The binder, a nanobody, covers a stretch of β-sheet and adjoining loops on an avidin family protein from Streptomycetaceae. On this surface, a hydrophobic patch of isoleucine and phenylalanine lies among lysine, arginine and histidine side chains.

Target sequence: MTTRSASPAGPAAPRPPDTPDVSALLGDWVNTDRGSAKGALRLKVTWHEKGLFVRAFGIGSPQPRDWGEVSAVVYTAPGTPSAAWSFSAIYHFGSLRTVLCAYHKTGILVATTSSVFSDGGGGADHWARSFFHRAEGRT

Starting binder: EVQLVESGGGLVQPGGSLTLSCAASGFTISDYTMAWYRQAPGKKRELVAFIDDDGDPDYMDSVKGRFTISRDNAKNSVYLQMNSLRAEDTAVYYCAAIREDSYGFSWGQGTLVTVSS

Here is the predicted structure of the unmutated complex.
Amino acid sequence: MTTRSASPAGPAAPRPPDTPDVSALLGDWVNTDRGSAKGALRLKVTWHEKGLFVRAFGIGSPQPRDWGEVSAVVYTAPGTPSAAWSFSAIYHFGSLRTVLCAYHKTGILVATTSSVFSDGGGGADHWARSFFHRAEGRT
Amino acid sequence: EVQLVESGGGLVQPGGSLTLSCAASGFTISDYTMAWYRQAPGKKRELVAFIDDDGDPDYMDSVKGRFTISRDNAKNSVYLQMNSLRAEDTAVYYCAAIREDSYGFSWGQGTLVTVSS
Repeated sequence: MTTRSASPAGPAAPRPPDTPDVSALLGDWVNTDRGSAKGALRLKVTWHEKGLFVRAFGIGSPQPRDWGEVSAVVYTAPGTPSAAWSFSAIYHFGSLRTVLCAYHKTGILVATTSSVFSDGGGGADHWARSFFHRAEGRT
Repeated sequence: EVQLVESGGGLVQPGGSLTLSCAASGFTISDYTMAWYRQAPGKKRELVAFIDDDGDPDYMDSVKGRFTISRDNAKNSVYLQMNSLRAEDTAVYYCAAIREDSYGFSWGQGTLVTVSS
């Protein structure tokens, strides 16, 4: 069972030397495009076992379809190897392969999905761009 | 302490234009991503546009090319210019301040935009 908890690093908490700070990526992210969401509706980004993992949920009935949790590749900017602002992950759905790429922009996660059908049976290849914000906190 | 006050909403015909304003008090917006969200009756709140602390804007696809977000840090204010308005743009529009180093949002009370013939 994958925990949904995520916490940004506190001001005093050191990180291990060769591990980038991923606090900007962690969290429970909700798609802001309510009526025409293409791709994932929710992303849960967690760190465990010294790696970043992304669980995604897409459109489904009666509830969102769980795409599952996969490991993600974490990226840093040249010249700032201590902080990570983006990641990518790959989801396999039989003949459909979806590549999720995302980056953090000051409280907003900007994400794209690129989906390719290997056998043509599921439809045309497609692409989507979505914005995510962290789940609304309570007062 | 933190307050965001939206204004400029009203009734407008399809194809019309409207400028929304958001005045912030209790904090300085210069370090924040500022955003406009909207909520139509019976629907969930959705992001419309945001502008980061460097002044770099982005928009949901349905409003791109019609709406322009801007910020004036000297006046501690954020604006949303809405052009070519459509009935589906009818909603209460909310200003929000988003912090990257915390998981919090600050919200205003909203301003109603009604696009109707």

No experimental data stand behind the structures or binding outcomes here; all are predictions. Numbering runs sequentially along each chain and follows no antibody scheme. Each round began from the current lead, the best design up to that point.

## Round 1: F50→I + D56→Y

This CDR2 variant was compared with the starting design, and its predicted binding was far worse. Binder F50 had rested against target K105, I108 and F131, while binder D56 formed a salt bridge with that lysine. The variant could not be placed reliably. Losing either the broad aromatic face or the charge pair could have been responsible.

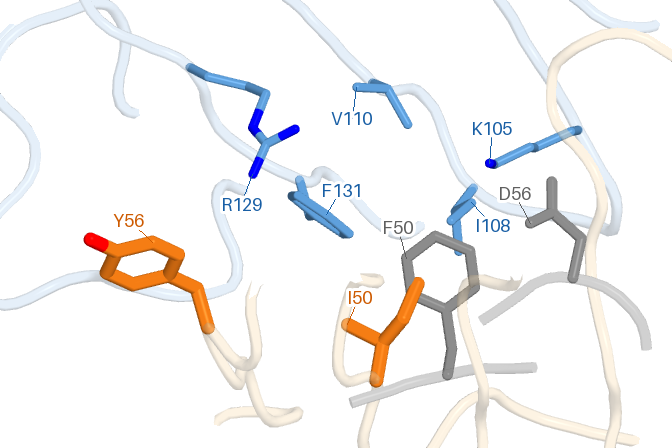
F50→I + D56→Y near target K105, I108 and F131, with old side chains gray, new ones orange and target residues blue. Only one of the repeated predictions is pictured each time, with dashes for its possible hydrogen bonds; the description keeps to bonds found in a majority of the models.

## Round 2: D52→H

D52→H in CDR2 was predicted to weaken binding. The aspartate had lain against target K105, and with histidine no dependable binding arrangement emerged. A small acid probably suits the space beside that lysine better than a larger, mostly neutral ring.

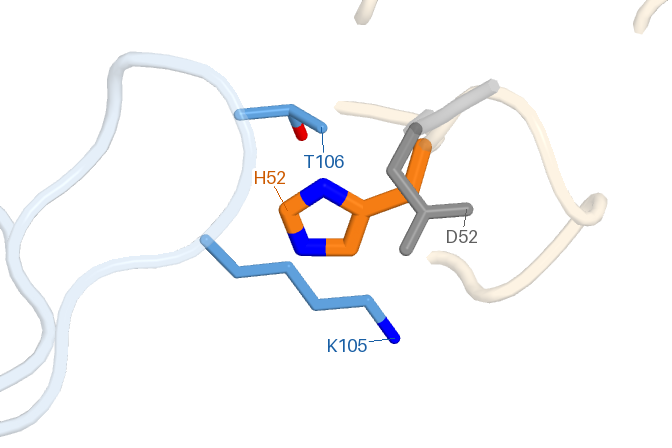
D52→H beside target K105 and T106.

## Round 3: D58→E + I98→V + Y103→T

This variant was expected to bind less tightly than the current lead. In CDR2, E58 kept the salt bridge to target R129 and gained a hydrogen bond to target Y103, but left target F131. In CDR3, the shorter V98 no longer reached target I108, and T103 gave up the tyrosine's contact with target R134. Binder Y37 also lost target H133, and binder D56 lost its salt bridge, so the damage looked widespread.

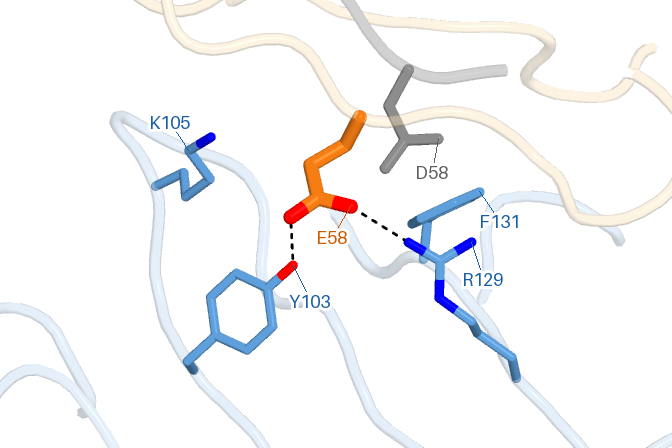
D58→E among target Y103, K105, R129 and F131.

## Round 4: F50→I + D52→N

Together, these CDR2 swaps strongly disfavored predicted binding. They removed the ring covering the target's hydrophobic patch and a negative charge beside target K105, and the resulting complex was too uncertain to interpret. F50→I had now appeared in two large losses, which made it a suspect, although neither round isolated it.

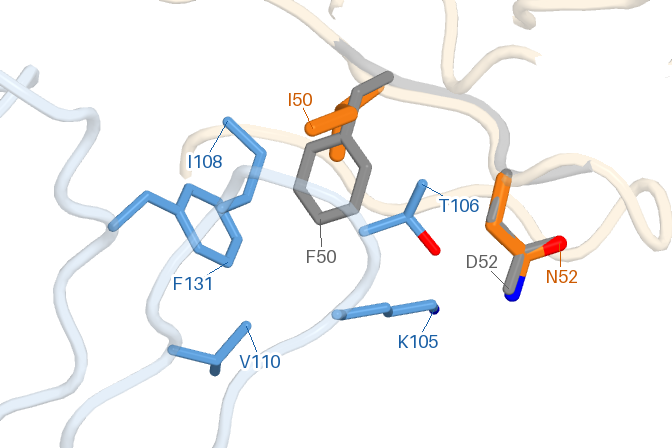
F50→I + D52→N laid onto the earlier design's pose, near target K105, I108 and F131.

## Round 5: F105→I

F105→I versus the current lead gave the predicted advantage to the variant. This CDR3 position had touched target H133, and isoleucine kept that contact while adding target E136. The branched aliphatic chain may fit the end of that strand better than a flat ring. The swap was carried forward.

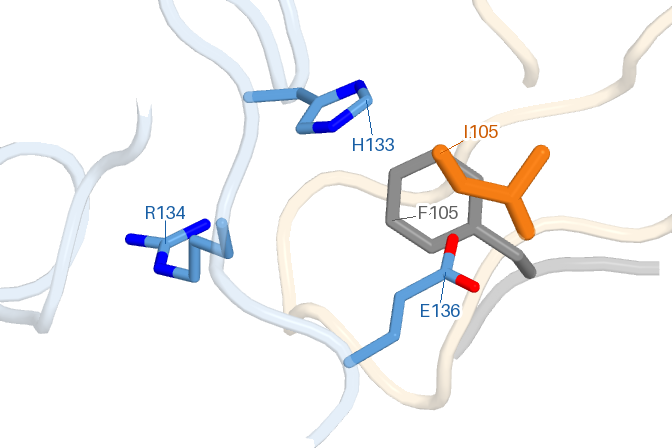
F105→I near target H133, R134 and E136.

## Round 6: D52→Y

Set against the new lead, D52→Y was computed to bind worse. Tyrosine still leaned on target K105, and binder D54 picked up a salt bridge to it. However, binder F50 lost that lysine, binder D53 lost its hydrogen bond to target T106, and binder E46 left target R34. The bulky ring seemed to unsettle its surroundings.

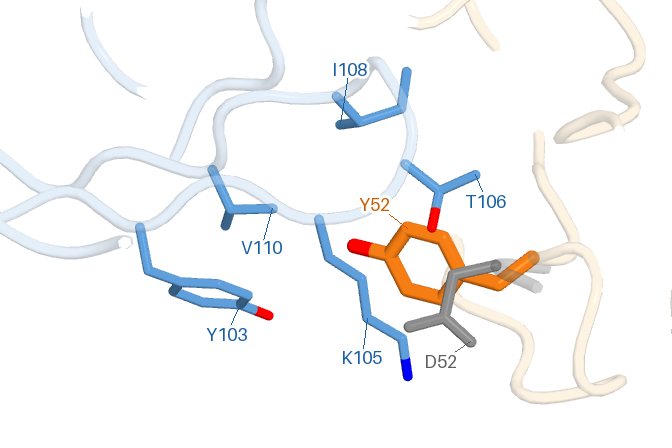
D52→Y with target K105, T106 and I108.

## Round 7: T33→Q + E100→W

This pair greatly weakened modelled binding. T33 in CDR1 had hydrogen-bonded to the backbone of target T106. E100 in CDR3 had lain against target H104 and T106, with its backbone bonded to target R134. No trustworthy placement was found for the variant. Both swaps added bulk around the same target turn, so crowding is plausible.

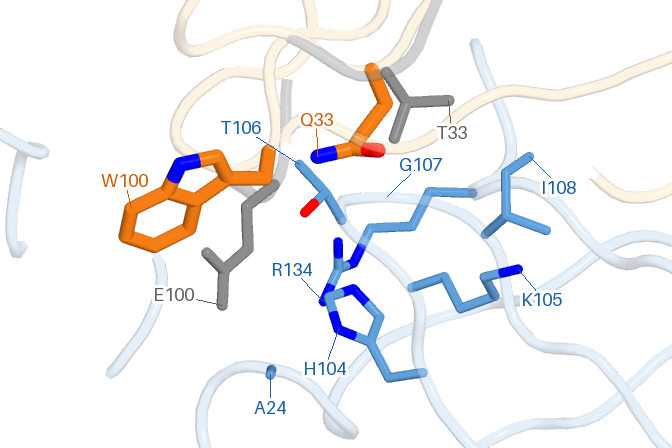
T33→Q + E100→W superimposed on the earlier design's pose, around target H104, T106 and R134.

## Round 8: D101→Y + Y103→T

This CDR3 variant was predicted to bind more tightly than the current lead. Binder D101 had only grazed target R134, whereas Y101 lay against target S23, in a helix, and hydrogen-bonded to it. Binder Y103 had no stable partner in this lead, and T103 brushed target R134, A135 and E136. The new helix contact may have outweighed some lost packing on target T106 and R34, though neither swap was tested alone. Both were kept.

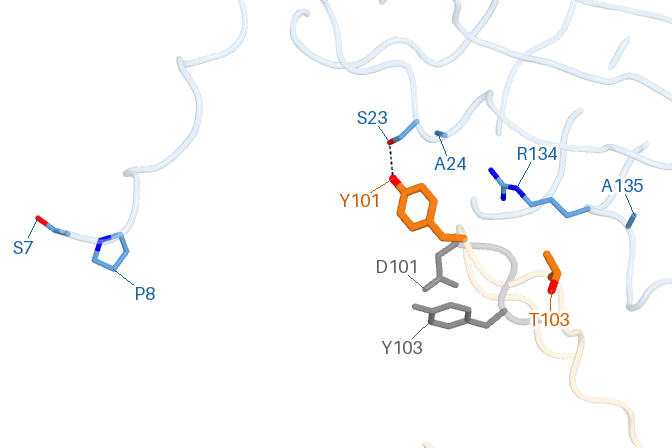
D101→Y + Y103→T near target S23, A24, R134 and A135.

## Round 9: T33→A + D52→Q + Y101→K

These swaps, spread across the CDRs, heavily disfavored computed binding. Binder A33 touched target T106 but lacked the hydroxyl that had bonded to its backbone, and binder K101 let go of target S23. Binder Q52 stayed against target K105, yet the lysine's salt bridge moved from binder D56 to D54. Binder F50 and L47 also lost target K105 and F131, respectively. Any of these changes could have contributed.

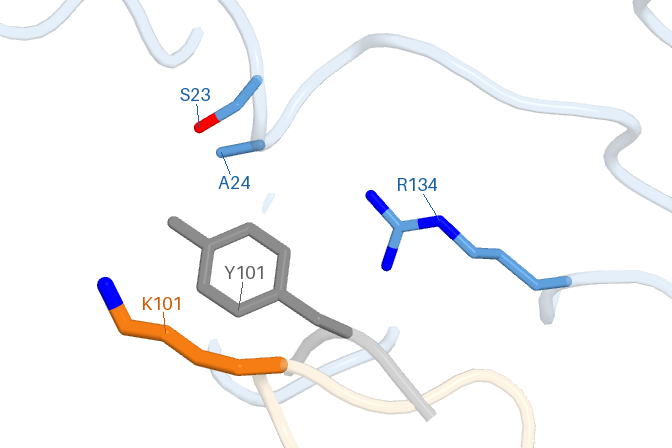
Y101→K near target S23, A24 and R134.

## Round 10: T33→R + D58→G + Y101→K

In this comparison, the current lead held a large predicted advantage. The swaps removed the side chains that bonded to target T106, R129 and S23, and the variant's position on the target was unresolved. Each also made the binder more positive, probably a poor match for a surface bearing lysine and arginine.

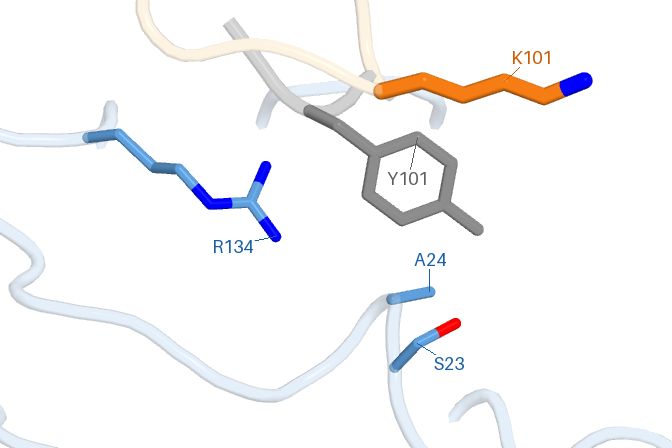
Y101→K laid onto the earlier design's pose, near target S23, A24 and R134.

## Round 11: E100→F

E100→F was weighed against the current lead, and its modelled binding was worse. Phenylalanine kept the contact with target H104 and added target T106, but the backbone hydrogen bond to target R134 disappeared. Fitting the ring may have displaced the CDR3 main chain, costing more than the extra packing returned.

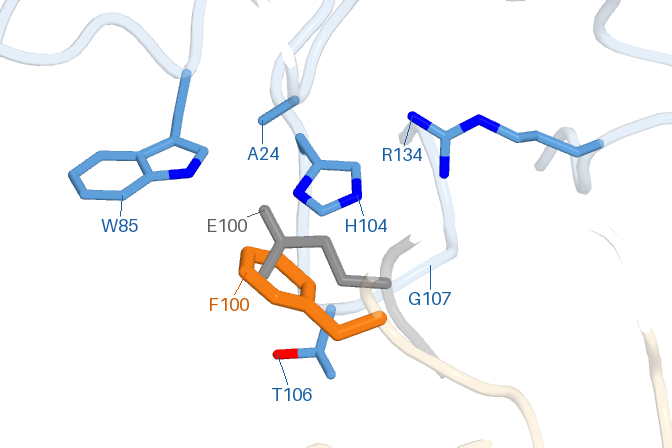
E100→F among target H104, T106 and R134.

## Round 12: D31→T

D31→T in CDR1 left predicted binding about where it was. Both side chains only skimmed target T106, suggesting that this position was too peripheral to matter much. The lead kept D31.

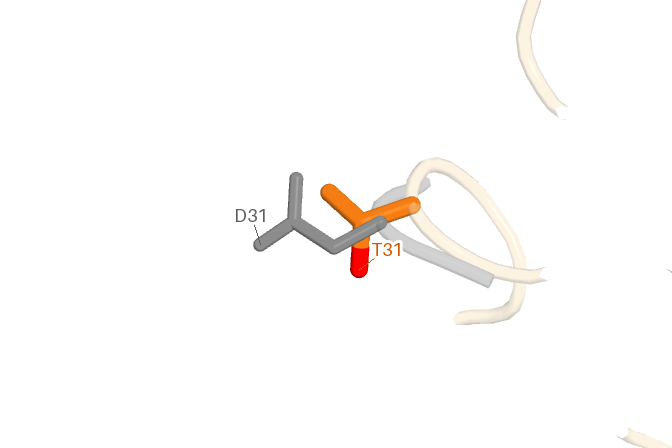
D31→T, with no target residue close enough to be drawn.

## Round 13: T33→S + F50→L + D53→Y

This variant was expected to bind far less tightly than the current lead. Binder L50 reached target I108 but missed K105 and F131, which the phenylalanine had covered. Binder S33 and Y53 made only glancing contact with target T106, where their predecessors had formed hydrogen bonds. Framework W107 also lost its bond to target E136. Packing and polar anchoring appeared to erode together.

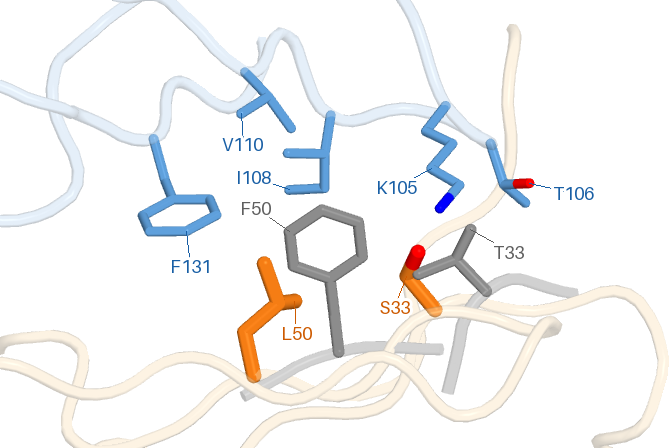
F50→L + T33→S with target K105, T106, I108 and F131.

## Round 14: D58→E + E100→L + T103→N

This combination disfavored binding in the prediction. Binder E58 held target R129 and F131 and added a salt bridge to target K105. Binder L100 preserved the glutamate's contacts and gained target T106, while binder N103 lost only light contacts around target R134. These contacts do not readily explain the decline.

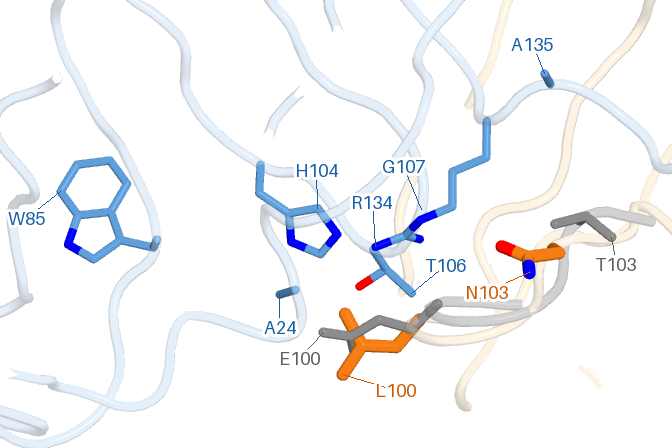
E100→L + T103→N near target H104, T106, R134 and A135.

## Round 15: R99→K + Y101→W

Against this CDR3 pair, the predicted advantage went to the current lead. Binder K99 lost the arginine's faint touch on target G107. Binder W101 spread over target S23 and A24 but lacked the tyrosine's hydrogen bond. That bond, the larger ring or a role for R99 in shaping the loop could each have mattered.

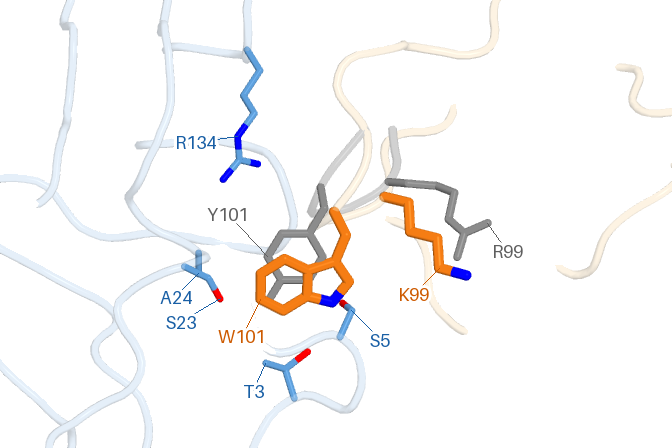
Y101→W + R99→K near target S23, A24 and R134.

## Round 16: T33→S + E100→A + G104→K

Compared with the current lead, this variant was computed to bind better. Binder S33 hydrogen-bonded to the backbone of target K105 as well as T106. Binder A100 traded target H104 for T106 and kept its backbone bond to target R134. Binder K104, like the glycine, had no consistent partner.

Elsewhere, binder Y37, Y101 and T103 gained packing on target T32, A24 and R134, respectively, although Y101 lost its hydrogen bond to target S23. Smaller side chains may have let the loops settle closer. All three swaps were carried forward.

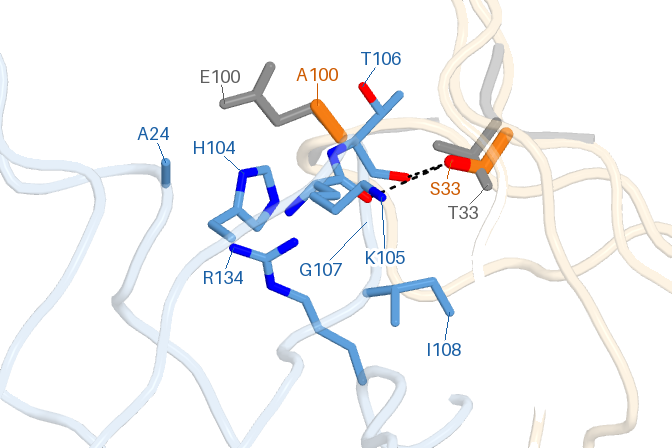
E100→A + T33→S around target H104, K105, T106 and R134.

## Round 17: S33→T + Y101→F + I105→P

These swaps weakened predicted binding. Binder T33 lost the bond to the backbone of target K105, while binder F101 sat on target S23 and A24 as tyrosine had. Binder P105 left target H133 and scarcely reached E136, and framework Y37 slipped off target T32. Proline, which restricts the backbone and has little reach, was a plausible cause.

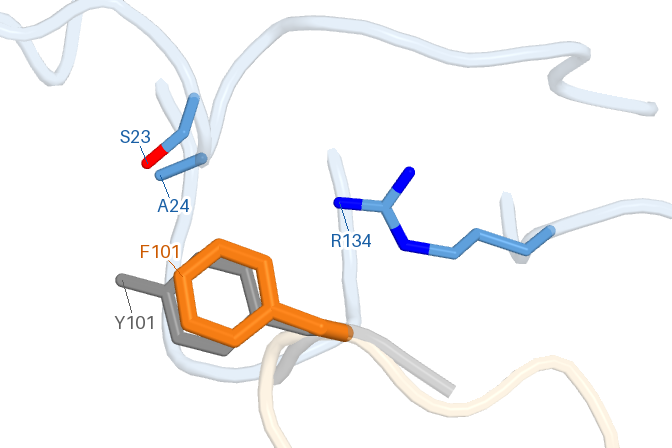
Y101→F near target S23, A24 and R134.

## Round 18: D31→T + S33→T + Y101→F

This variant was expected to bind about as well as the current lead, which stayed in place. Binder T31 remained marginal, T33 bonded to the backbone of target T106, and binder F101 held target S23 and A24. Since two of these swaps were shared with round 17, the tie pointed to I105→P as the likely problem there. It also suggested that neither serine at 33 nor the hydroxyl at 101 was essential.

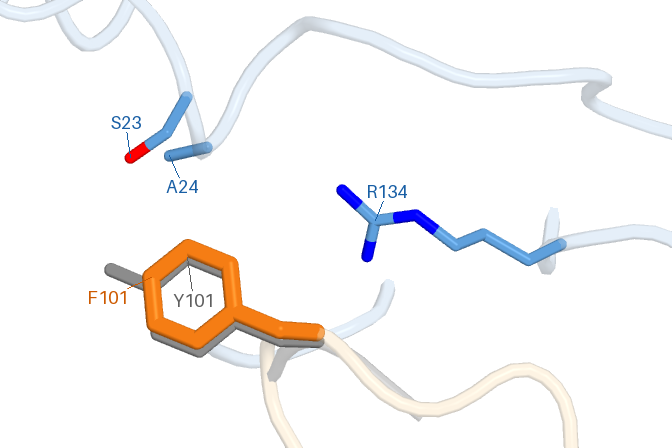
Y101→F beside target S23, A24 and R134.

## The resulting design

The best design came from round 16 and was predicted to bind far better than the start, with a confidently modelled interface. It carried T33→S + E100→A + D101→Y + Y103→T + G104→K + F105→I.

Final binder: EVQLVESGGGLVQPGGSLTLSCAASGFTISDYSMAWYRQAPGKKRELVAFIDDDGDPDYMDSVKGRFTISRDNAKNSVYLQMNSLRAEDTAVYYCAAIRAYSTKISWGQGTLVTVSS

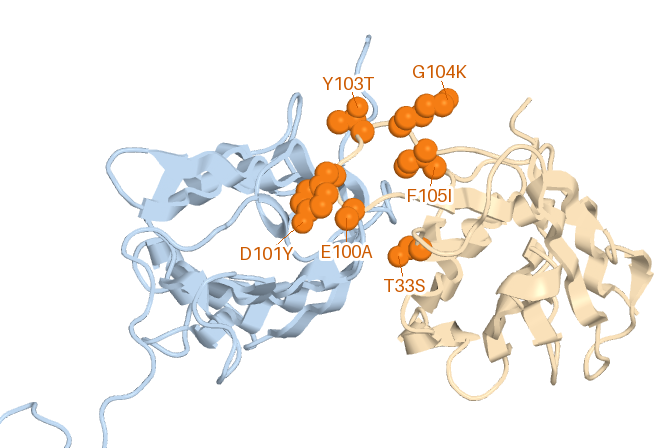
The whole final complex, with the target pale blue, the binder pale orange and side chains that differ from the start as orange spheres.

## What this target wants

The predictions favor an aromatic center with acidic neighbors in CDR2. Binder F50 covered target K105, I108, V110 and F131. Around it, binder D52 and D56 met target K105, binder D53 bonded to target T106, and binder D58 and framework D61 paired with target R129. Framework Y37, L47 and W107 extended the interface to target H133, F131 and E136, respectively, but were never varied.

Near target T106, the predictions favor small side chains: serine or threonine at binder 33 and alanine at binder 100, with the latter's backbone bond to target R134 intact. Further along CDR3, they favor tyrosine or phenylalanine at 101 against the target helix, threonine at 103 beside target R134, and isoleucine at 105 against target H133 and E136. Only the isoleucine's benefit was shown in isolation.

On the binder, the predictions argue against rings at 52 and 100. More tentatively, because these swaps came in groups, they also argue against aliphatic replacements for F50, long side chains at 33, lysine at 101, proline at 105 and removing the acids that face target K105 and R129.